# Reshaping a nanobody against a DUF5678 domain

An aspartate sits on a short strand in the middle of this binding site, with an arginine on a helix nearby and aromatic side chains to either side. The site belongs to a DUF5678 domain-containing protein from Nitrososphaeria, and the binder is a nanobody. Every structure and every effect on binding described here is a computer prediction, not a measurement.

Target sequence: MNPQMFMDFELDKLRELKDNYKWLYSNYEVFKRNYKNQFIAIKDEVHLDNDIDLERLLQRLKQNNFNGPIAIEYIYG

Starting nanobody: EVQLVESGGGLVQAGGSLRLSCAASGFTGIILRMTWYRQAPGKEREWVAAITLSGGTDYADSVKGRFTISRDNSKNTVYLQMNSLKPEDTAVYYCNVFVSRRGYPGENYWGQGTQVTVSS

The predicted pose of the binder on its target:
Amino acid sequence: MNPQMFMDFELDKLRELKDNYKWLYSNYEVFKRNYKNQFIAIKDEVHLDNDIDLERLLQRLKQNNFNGPIAIEYIYG
Amino acid sequence: EVQLVESGGGLVQAGGSLRLSCAASGFTGIILRMTWYRQAPGKEREWVAAITLSGGTDYADSVKGRFTISRDNSKNTVYLQMNSLKPEDTAVYYCNVFVSRRGYPGENYWGQGTQVTVSS
């Protein structure tokens, strides 16, 4: 992979991650109401999973082998 | 209307086996995770096992090696095979399904519970 292709690939990942957080925050009031004190995982306007235990959540996300960046956010109660 | 129908509970002697089932219907979206919880009298509900859409599994330490979670996606059903049962496994067992669809925060649905009693 040449440097320009590598840079373009990394920029696309960052844009996707930004879009995932944008959707998360546009729905934050629902997440705050229903998922207090949990970690939530978001990709492509889909609420993928959540857990009070981050390591348990990360293990399940790895097992599902989702392609591309996942937004993970802790919902403060 | 979303319905979760749990079955398979009962009375069994220590060392015995039971198989729990939970069938989900009436939901919109995809079941991304199915989970078993249990609650003994006077205790807090505890997480027991989970299975993802792709088939990945995870278990509480107290049941590893004795319990097996599985799912049949054609029937939207999760199973819990419980072997080598101990009196401390006595509890009401609840299934939970996590349903998600694009554009909406996911939703959790709970079954009514099925009693498992393990006598010594």

Residues are numbered sequentially along each chain, without an antibody numbering scheme. The aspartate is the target's Asp49, on the strand from Val46 to Asn50. The target's Tyr35 lies on one side, and its helix bearing Arg60 and Asn64 on the other. At the start, the nanobody's CDR1 meets the strand, CDR2 meets that helix, and CDR3 reaches across the strand toward Tyr35.

All substitutions are in the nanobody. Each design is compared with its parent, the best design up to that point.

## 1. Phe98→Arg

Phe98→Arg gives a large predicted loss. In the parent, this CDR3 ring rests against the target's His47, Leu48 and Asp49. Arginine might seem a natural partner for the aspartate, but the variant cannot be placed reliably on the target. A flexible, charged chain probably makes a poor replacement for a flat nonpolar surface.

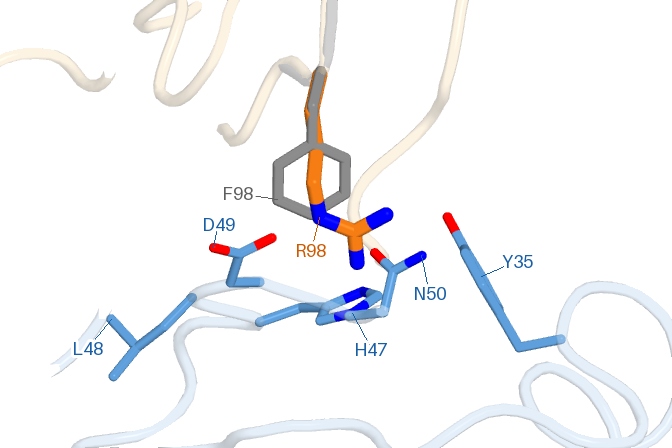
Phe98→Arg laid onto the parent's pose near target His47, Leu48 and Asp49, with the old side chain gray, the new one orange and target residues blue. These views use one predicted model apiece and draw its polar contacts as dashes; the discussion ignores those that don't recur across predictions.

## 2. Ser54→Leu/Asn108→Tyr

Ser54→Leu/Asn108→Tyr is predicted to weaken binding greatly. The parent's Ser54, in CDR2, hydrogen-bonds to the target's Asn64, and its Asn108, in CDR3, to the target's Tyr35. Both small polar groups give way to bulkier ones. No dependable pose emerges, and either substitution could be responsible.

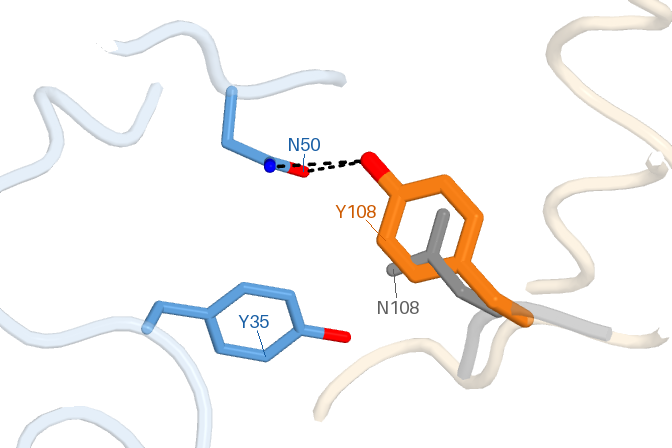
Asn108→Tyr beside target Tyr35 and Asn50.

## 3. Arg33→Tyr/Leu53→Gly

With Arg33→Tyr/Leu53→Gly, predicted binding falls sharply. Arg33 in CDR1 forms a salt bridge with the target's Asp49 and a hydrogen bond to the backbone of Asn50, despite lying against the like-charged Arg60. Leu53 in CDR2 only grazes the target's Asn64. Losing the salt bridge is a plausible cause, though the pose is uncertain and the two changes are not separated.

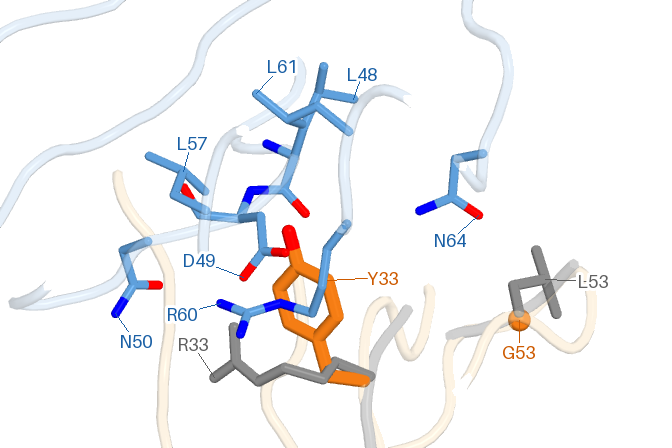
Arg33→Tyr/Leu53→Gly laid onto the parent's pose, with target Asp49, Asn50, Arg60 and Asn64.

## 4. Phe98→Glu

Phe98→Glu brings a large predicted loss. It replaces the ring covering the target's strand with a carboxylate near the target's Asp49, and the complex is no longer well defined. Since both charges fare badly here, the missing ring is a better explanation than repulsion alone.

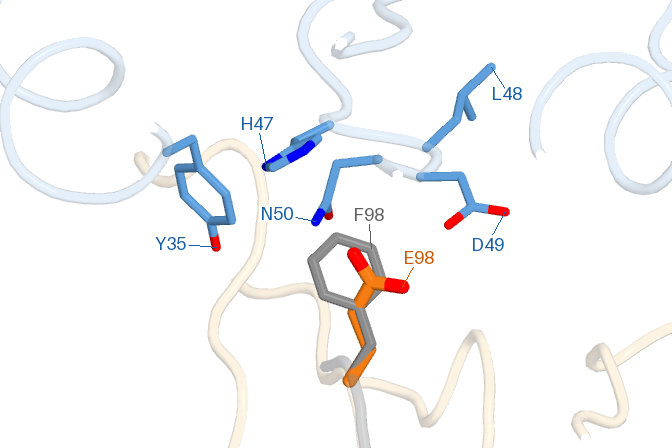
Phe98→Glu laid onto the parent's pose, with target His47, Leu48 and Asp49.

## 5. Arg33→Asn/Thr52→Glu

Arg33→Asn/Thr52→Glu is predicted to weaken binding severely. The parent's Thr52, in CDR2, sits against the target's Arg60 and hydrogen-bonds to Asn64. Glutamate could in principle pair with that arginine, but asparagine at 33 cannot keep the salt bridge to the target's Asp49. Without a trustworthy pose, their effects cannot be untangled.

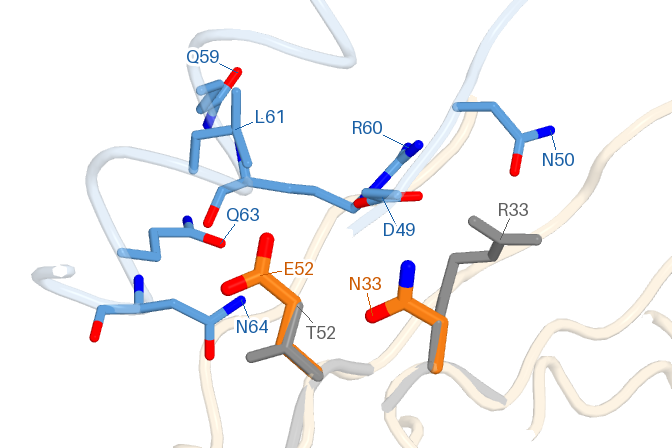
Arg33→Asn/Thr52→Glu laid onto the parent's pose, with target Asp49, Arg60 and Asn64.

## 6. Ser100→Ile/Asn108→Asp

A large predicted loss follows Ser100→Ile/Asn108→Asp. In CDR3, Ser100 hydrogen-bonds to the backbone of the target's His47, whereas isoleucine only leans on Val46. Asp108 keeps the bond to the target's Tyr35, and the nanobody's Leu32 newly touches the target's Phe66. The added nonpolar contacts apparently do not compensate for the lost backbone bond, although neither substitution is tested alone.

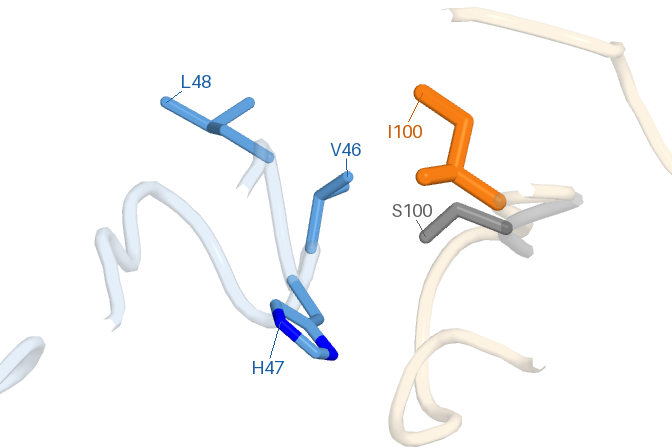
Ser100→Ile beside target Val46, His47 and Leu48.

## 7. Leu53→Phe/Asp58→Gln/Ser100→Gly/Arg102→Leu

Leu53→Phe/Asp58→Gln/Ser100→Gly/Arg102→Leu greatly weakens predicted binding. The two CDR2 positions have only glancing contacts in the parent. In CDR3, Ser100 bonds to the backbone of the target's His47, while Arg102 bonds to the backbone of Asp44 and lies along Glu45 and Val46. Glycine and leucine side chains cannot make those bonds, which may explain why no clear pose is found.

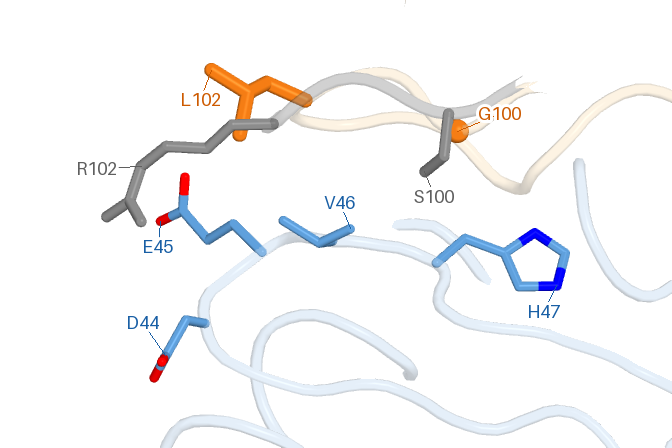
Arg102→Leu and Ser100→Gly laid onto the parent's pose, with target Asp44, Glu45, Val46 and His47.

## 8. Asp58→Gly

Asp58→Gly produces a large predicted loss. This CDR2 aspartate merely brushes the target's Arg56 and Gln59, so its contacts do not explain why the pose becomes uncertain. Glycine may loosen the nanobody's own backbone.

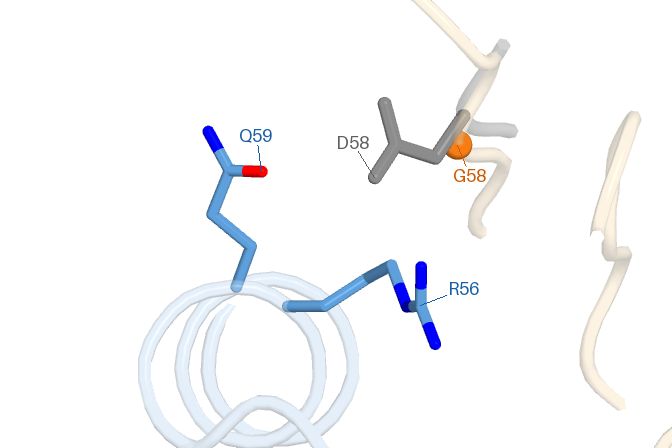
Asp58→Gly near target Arg56 and Gln59.

## 9. Leu32→Arg/Gly106→Gln

Leu32→Arg/Gly106→Gln is predicted to weaken binding by a wide margin. Leu32 in CDR1 rests on the target's Leu48, and the backbone of Gly106 in CDR3 hydrogen-bonds to the target's Tyr35 and His47. One change puts charge into a nonpolar contact, and the other may crowd a close backbone approach. Either could account for the lack of a settled pose.

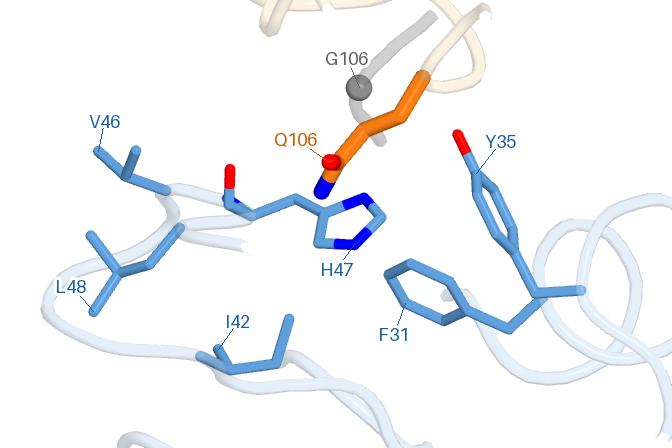
Gly106→Gln laid onto the parent's pose, with target Phe31, Tyr35 and His47.

## 10. Phe98→Gln/Ser100→Thr

For Phe98→Gln/Ser100→Thr, the predicted loss is large. Threonine keeps the hydroxyl that Ser100 offers the target's His47 backbone, but glutamine removes the ring lying over the strand. The pose is unresolved. The result fits a need for the ring, though threonine's extra methyl could contribute.

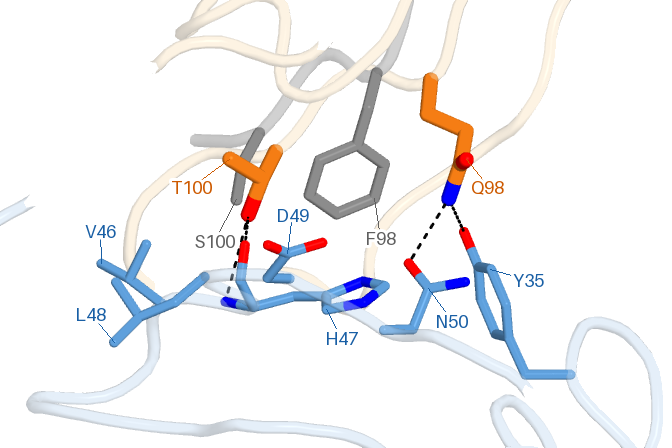
Phe98→Gln/Ser100→Thr beside target Val46, His47, Leu48 and Asp49.

## 11. Arg33→Lys

Arg33→Lys causes a steep predicted loss, with no reliable pose. Lysine preserves the positive charge, so charge alone is insufficient. Arginine's longer reach and flat guanidinium group probably let it engage the target's Asp49 and the Asn50 backbone together.

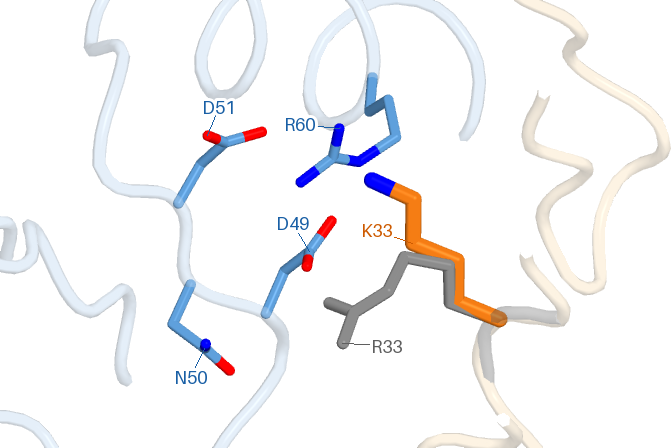
Arg33→Lys laid onto the parent's pose, with target Asp49, Asn50 and Arg60.

## 12. Asp58→Thr

Asp58→Thr gives a predicted gain. Where aspartate hardly reached the target, threonine fits against its Gln59 and Arg60 and hydrogen-bonds to Arg60. The nanobody's Ala50 also meets that arginine, Arg33 adds a bond to the target's Asn50, and Phe98 trades the target's Leu48 and Asp49 for Tyr35.

Removing the charge is unlikely to be the whole reason, because glycine does that too. Threonine's compact, branched side chain may both steady the backbone and suit the helix surface. This design becomes the parent.

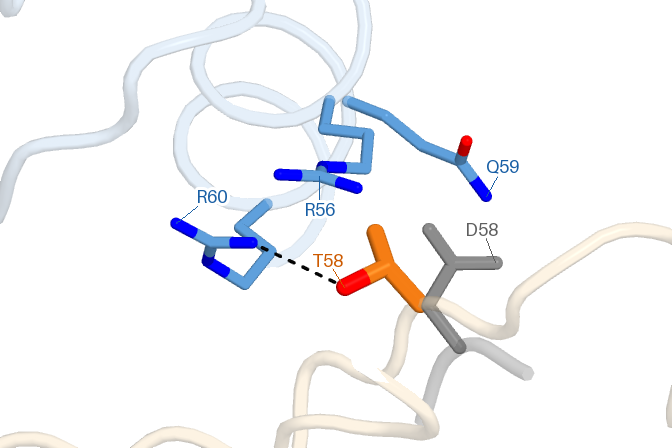
Asp58→Thr beside target Arg56, Gln59 and Arg60.

## 13. Ile30→Trp

Ile30→Trp leaves predicted binding essentially unchanged. Neither side chain at this CDR1 position makes lasting contact with the target, so the larger ring has nothing to engage. The substitution is not kept.

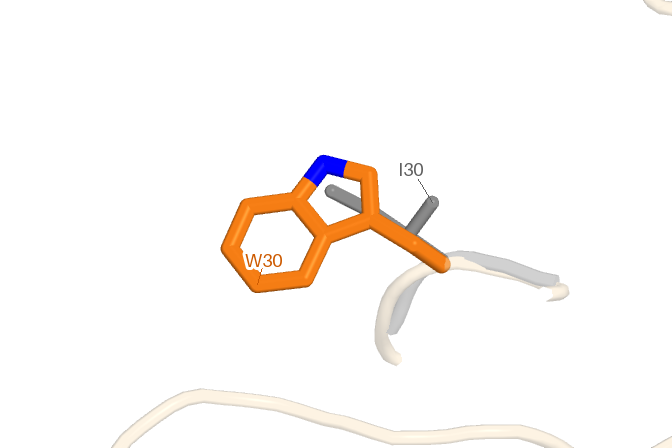
Ile30→Trp, with no target residue close enough to be drawn.

## 14. Arg33→His/Phe98→Ser/Gly106→Ile/Asn108→Lys

Arg33→His/Phe98→Ser/Gly106→Ile/Asn108→Lys results in a large predicted loss. It alters the residue bridging to the target's Asp49 and the CDR3 residues gathered around the target's Tyr35 and His47. No convincing pose remains. Changes at 33 and 98 have each been costly alone, but this design cannot apportion the effect.

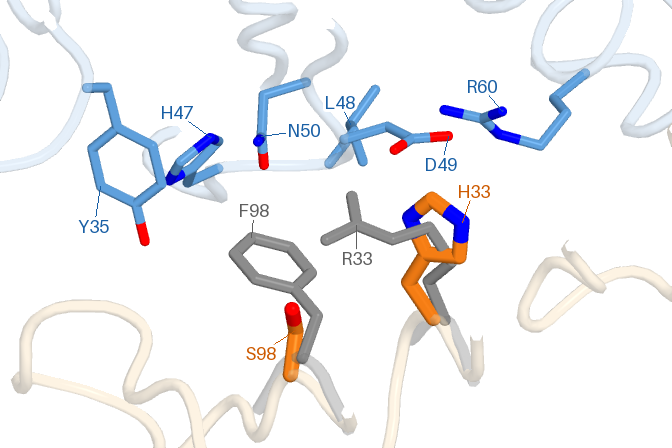
Arg33→His and Phe98→Ser laid onto the parent's pose, with target Tyr35, His47, Asp49 and Arg60.

## 15. Ile30→Trp/Asn108→Asp

Ile30→Trp/Asn108→Asp is predicted to strengthen binding. Trp30 still has no stable contact, while Asp108 keeps the hydrogen bond to the target's Tyr35 and adds one through its own backbone. Elsewhere, Phe98 regains the target's Leu48, and Thr58 loses its bond to the target's Arg60.

Because Trp30 alone made no difference in this parent, Asp108 is the likelier source of the gain, perhaps because a carboxylate accepts a tyrosine's hydrogen bond well. That also casts suspicion on Ile100 in design 6. Both substitutions carry forward.

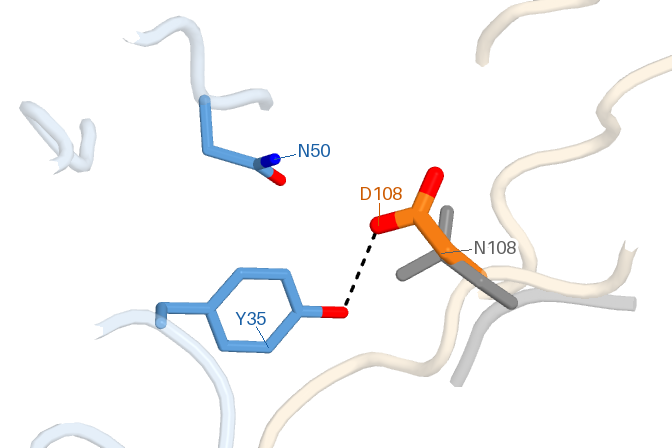
Asn108→Asp beside target Tyr35 and Asn50.

## 16. Leu32→Arg/Arg33→Gln/Ser54→Met/Arg102→Thr

Leu32→Arg/Arg33→Gln/Ser54→Met/Arg102→Thr leads to a large predicted loss. The nanobody shifts, and Arg32 bonds to the backbone of the target's His47 and Leu48. Met54 gives up serine's hydrogen bond to nestle among the target's Leu48, Asp49, Leu61, Asn64 and Phe66.

However, Gln33 bonds only to the target's Asn50, with no salt bridge, and Thr102 touches Val46 without bonding to the Asp44 backbone. The nanobody's Trp47 and Thr52 also lose contacts with the helix. These losses seem to outweigh the new interactions.

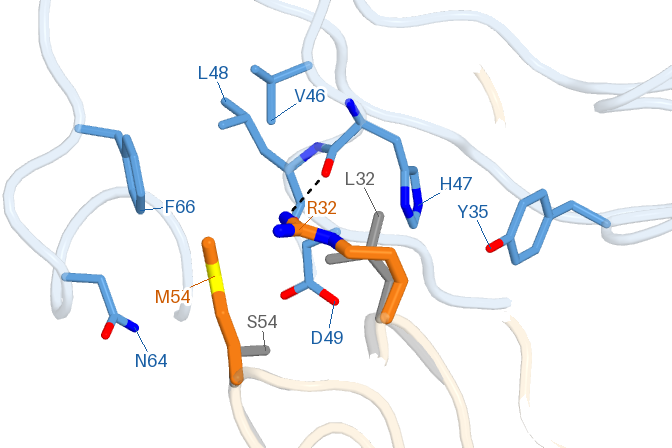
Ser54→Met and Leu32→Arg, with the old binder laid onto the new pose near target His47, Leu48, Asn64 and Phe66.

## 17. Thr58→Arg/Arg102→Lys/Gly106→Asp/Asp108→Asn

Thr58→Arg/Arg102→Lys/Gly106→Asp/Asp108→Asn sharply weakens predicted binding. Thr58, which touches the target's Gln59, becomes a cation facing a helix that already carries Arg56 and Arg60. The CDR3 changes alter the residues bonding to the target's Asp44, Tyr35 and His47. The pose is too uncertain to show which matters most.

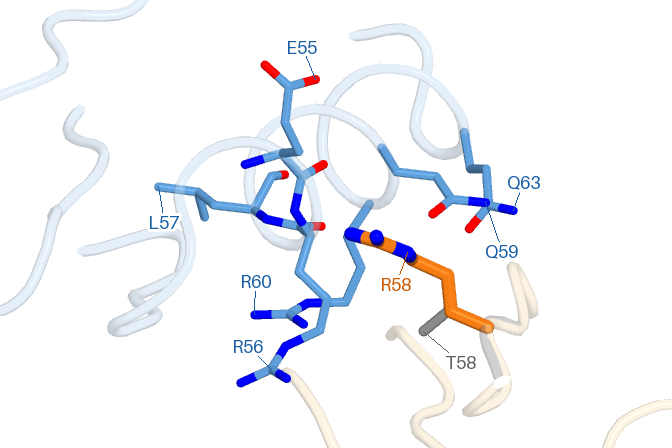
Thr58→Arg laid onto the parent's pose, with target Arg56, Gln59 and Arg60.

## 18. Leu32→Asp/Thr52→Ser/Leu53→Pro/Ser54→Leu

Leu32→Asp/Thr52→Ser/Leu53→Pro/Ser54→Leu yields a predicted gain. The pose shifts, bringing CDR2 onto the target's strand. Ser52 hydrogen-bonds to the target's Asp49 and Arg60 in place of Asn64. Pro53 lies across the target's His47, Leu48 and Asp49, where leucine had no lasting contact. Leu54 bonds through its backbone to the target's Asp49 and settles against Arg60, Leu61, Asn64 and Phe66.

In CDR1, Asp32 leaves the target's Leu48 to hydrogen-bond with Tyr35 and His47, and Trp30 now reaches Val46. Arg33 gives up its salt bridge and turns to the target's Asn34 and Tyr35, away from the like-charged Arg60.

Leu54 was also part of a predicted loss in design 2, so its value probably depends on the accompanying changes. All four substitutions pass into the new parent, and the gain belongs to the set.

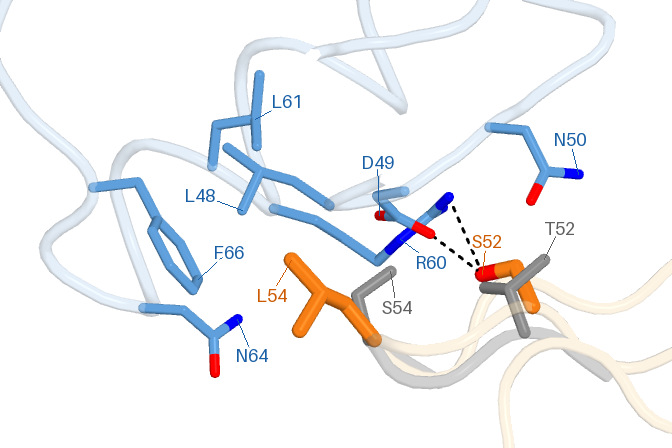
Ser54→Leu and Thr52→Ser, with the old binder laid onto the new pose near target Asp49, Arg60, Leu61 and Phe66.

## 19. Leu54→Glu

Leu54→Glu is predicted to weaken binding greatly. Glutamate leaves the patch that leucine filled and only skims the target's Asn64. The pose shifts again, with Asp32 losing the target's Tyr35 and His47, and Arg33 returning to Asp49. A carboxylate presumably cannot settle between the target's nonpolar Leu61 and Phe66 and its acidic Asp49, which suggests that Leu54 anchors the parent's pose.

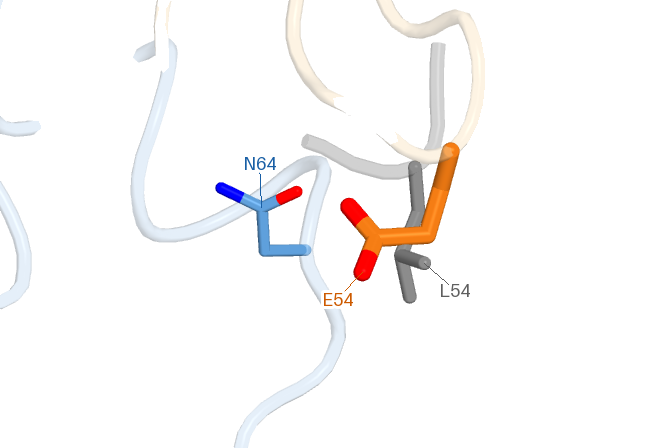
Leu54→Glu, with the old binder laid onto the new pose near target Asn64.

## What this target wants

The best design is design 18, with a well-defined modelled interface and a large predicted gain over the start. It carries Ile30→Trp/Leu32→Asp/Thr52→Ser/Leu53→Pro/Ser54→Leu/Asp58→Thr/Asn108→Asp.

Final nanobody: EVQLVESGGGLVQAGGSLRLSCAASGFTGWIDRMTWYRQAPGKEREWVAAISPLGGTTYADSVKGRFTISRDNSKNTVYLQMNSLKPEDTAVYYCNVFVSRRGYPGEDYWGQGTQVTVSS

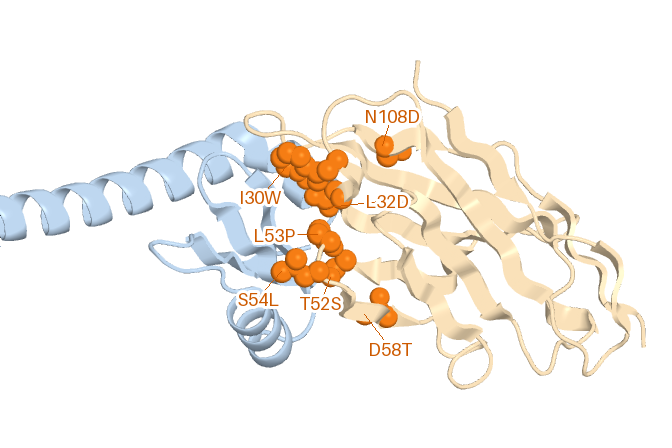
The final complex, with the target pale blue, the nanobody pale orange and side chains that differ from the start as orange spheres.

The predictions favor a CDR2 that fits between the target's strand and helix. The clearest preference is for a nonpolar side chain at 54, against the target's Leu61 and Phe66. In the favored combination, proline at 53 covers the strand, a small hydroxyl at 52 links the target's Asp49 and Arg60, and aspartate at 32 bonds to its Tyr35 and His47. Threonine at 58, favored before the shift, ends up against the target's Ile52.

CDR3 holds the other end of the site throughout. Arg102 and Gly103 bond to the backbone of the target's Asp44 and Glu45, while Pro105 rests against its Trp23, Asn27, Val30 and Phe31. None is varied alone, so their role is inferred from their contacts.

The predictions argue against glutamate at 54, glycine at 58, charge at 98 and even lysine at 33. Arg33 and Phe98 are worth keeping, although they are tested only before the shift and both now meet the target's Asn34. Designs that replace Ser100 or Gly106 also fare poorly, always alongside other changes. Above all, the predictions favor side chains that suit the pose as a whole: even the salt bridge to the target's Asp49 can be given up when CDR2 covers that residue instead.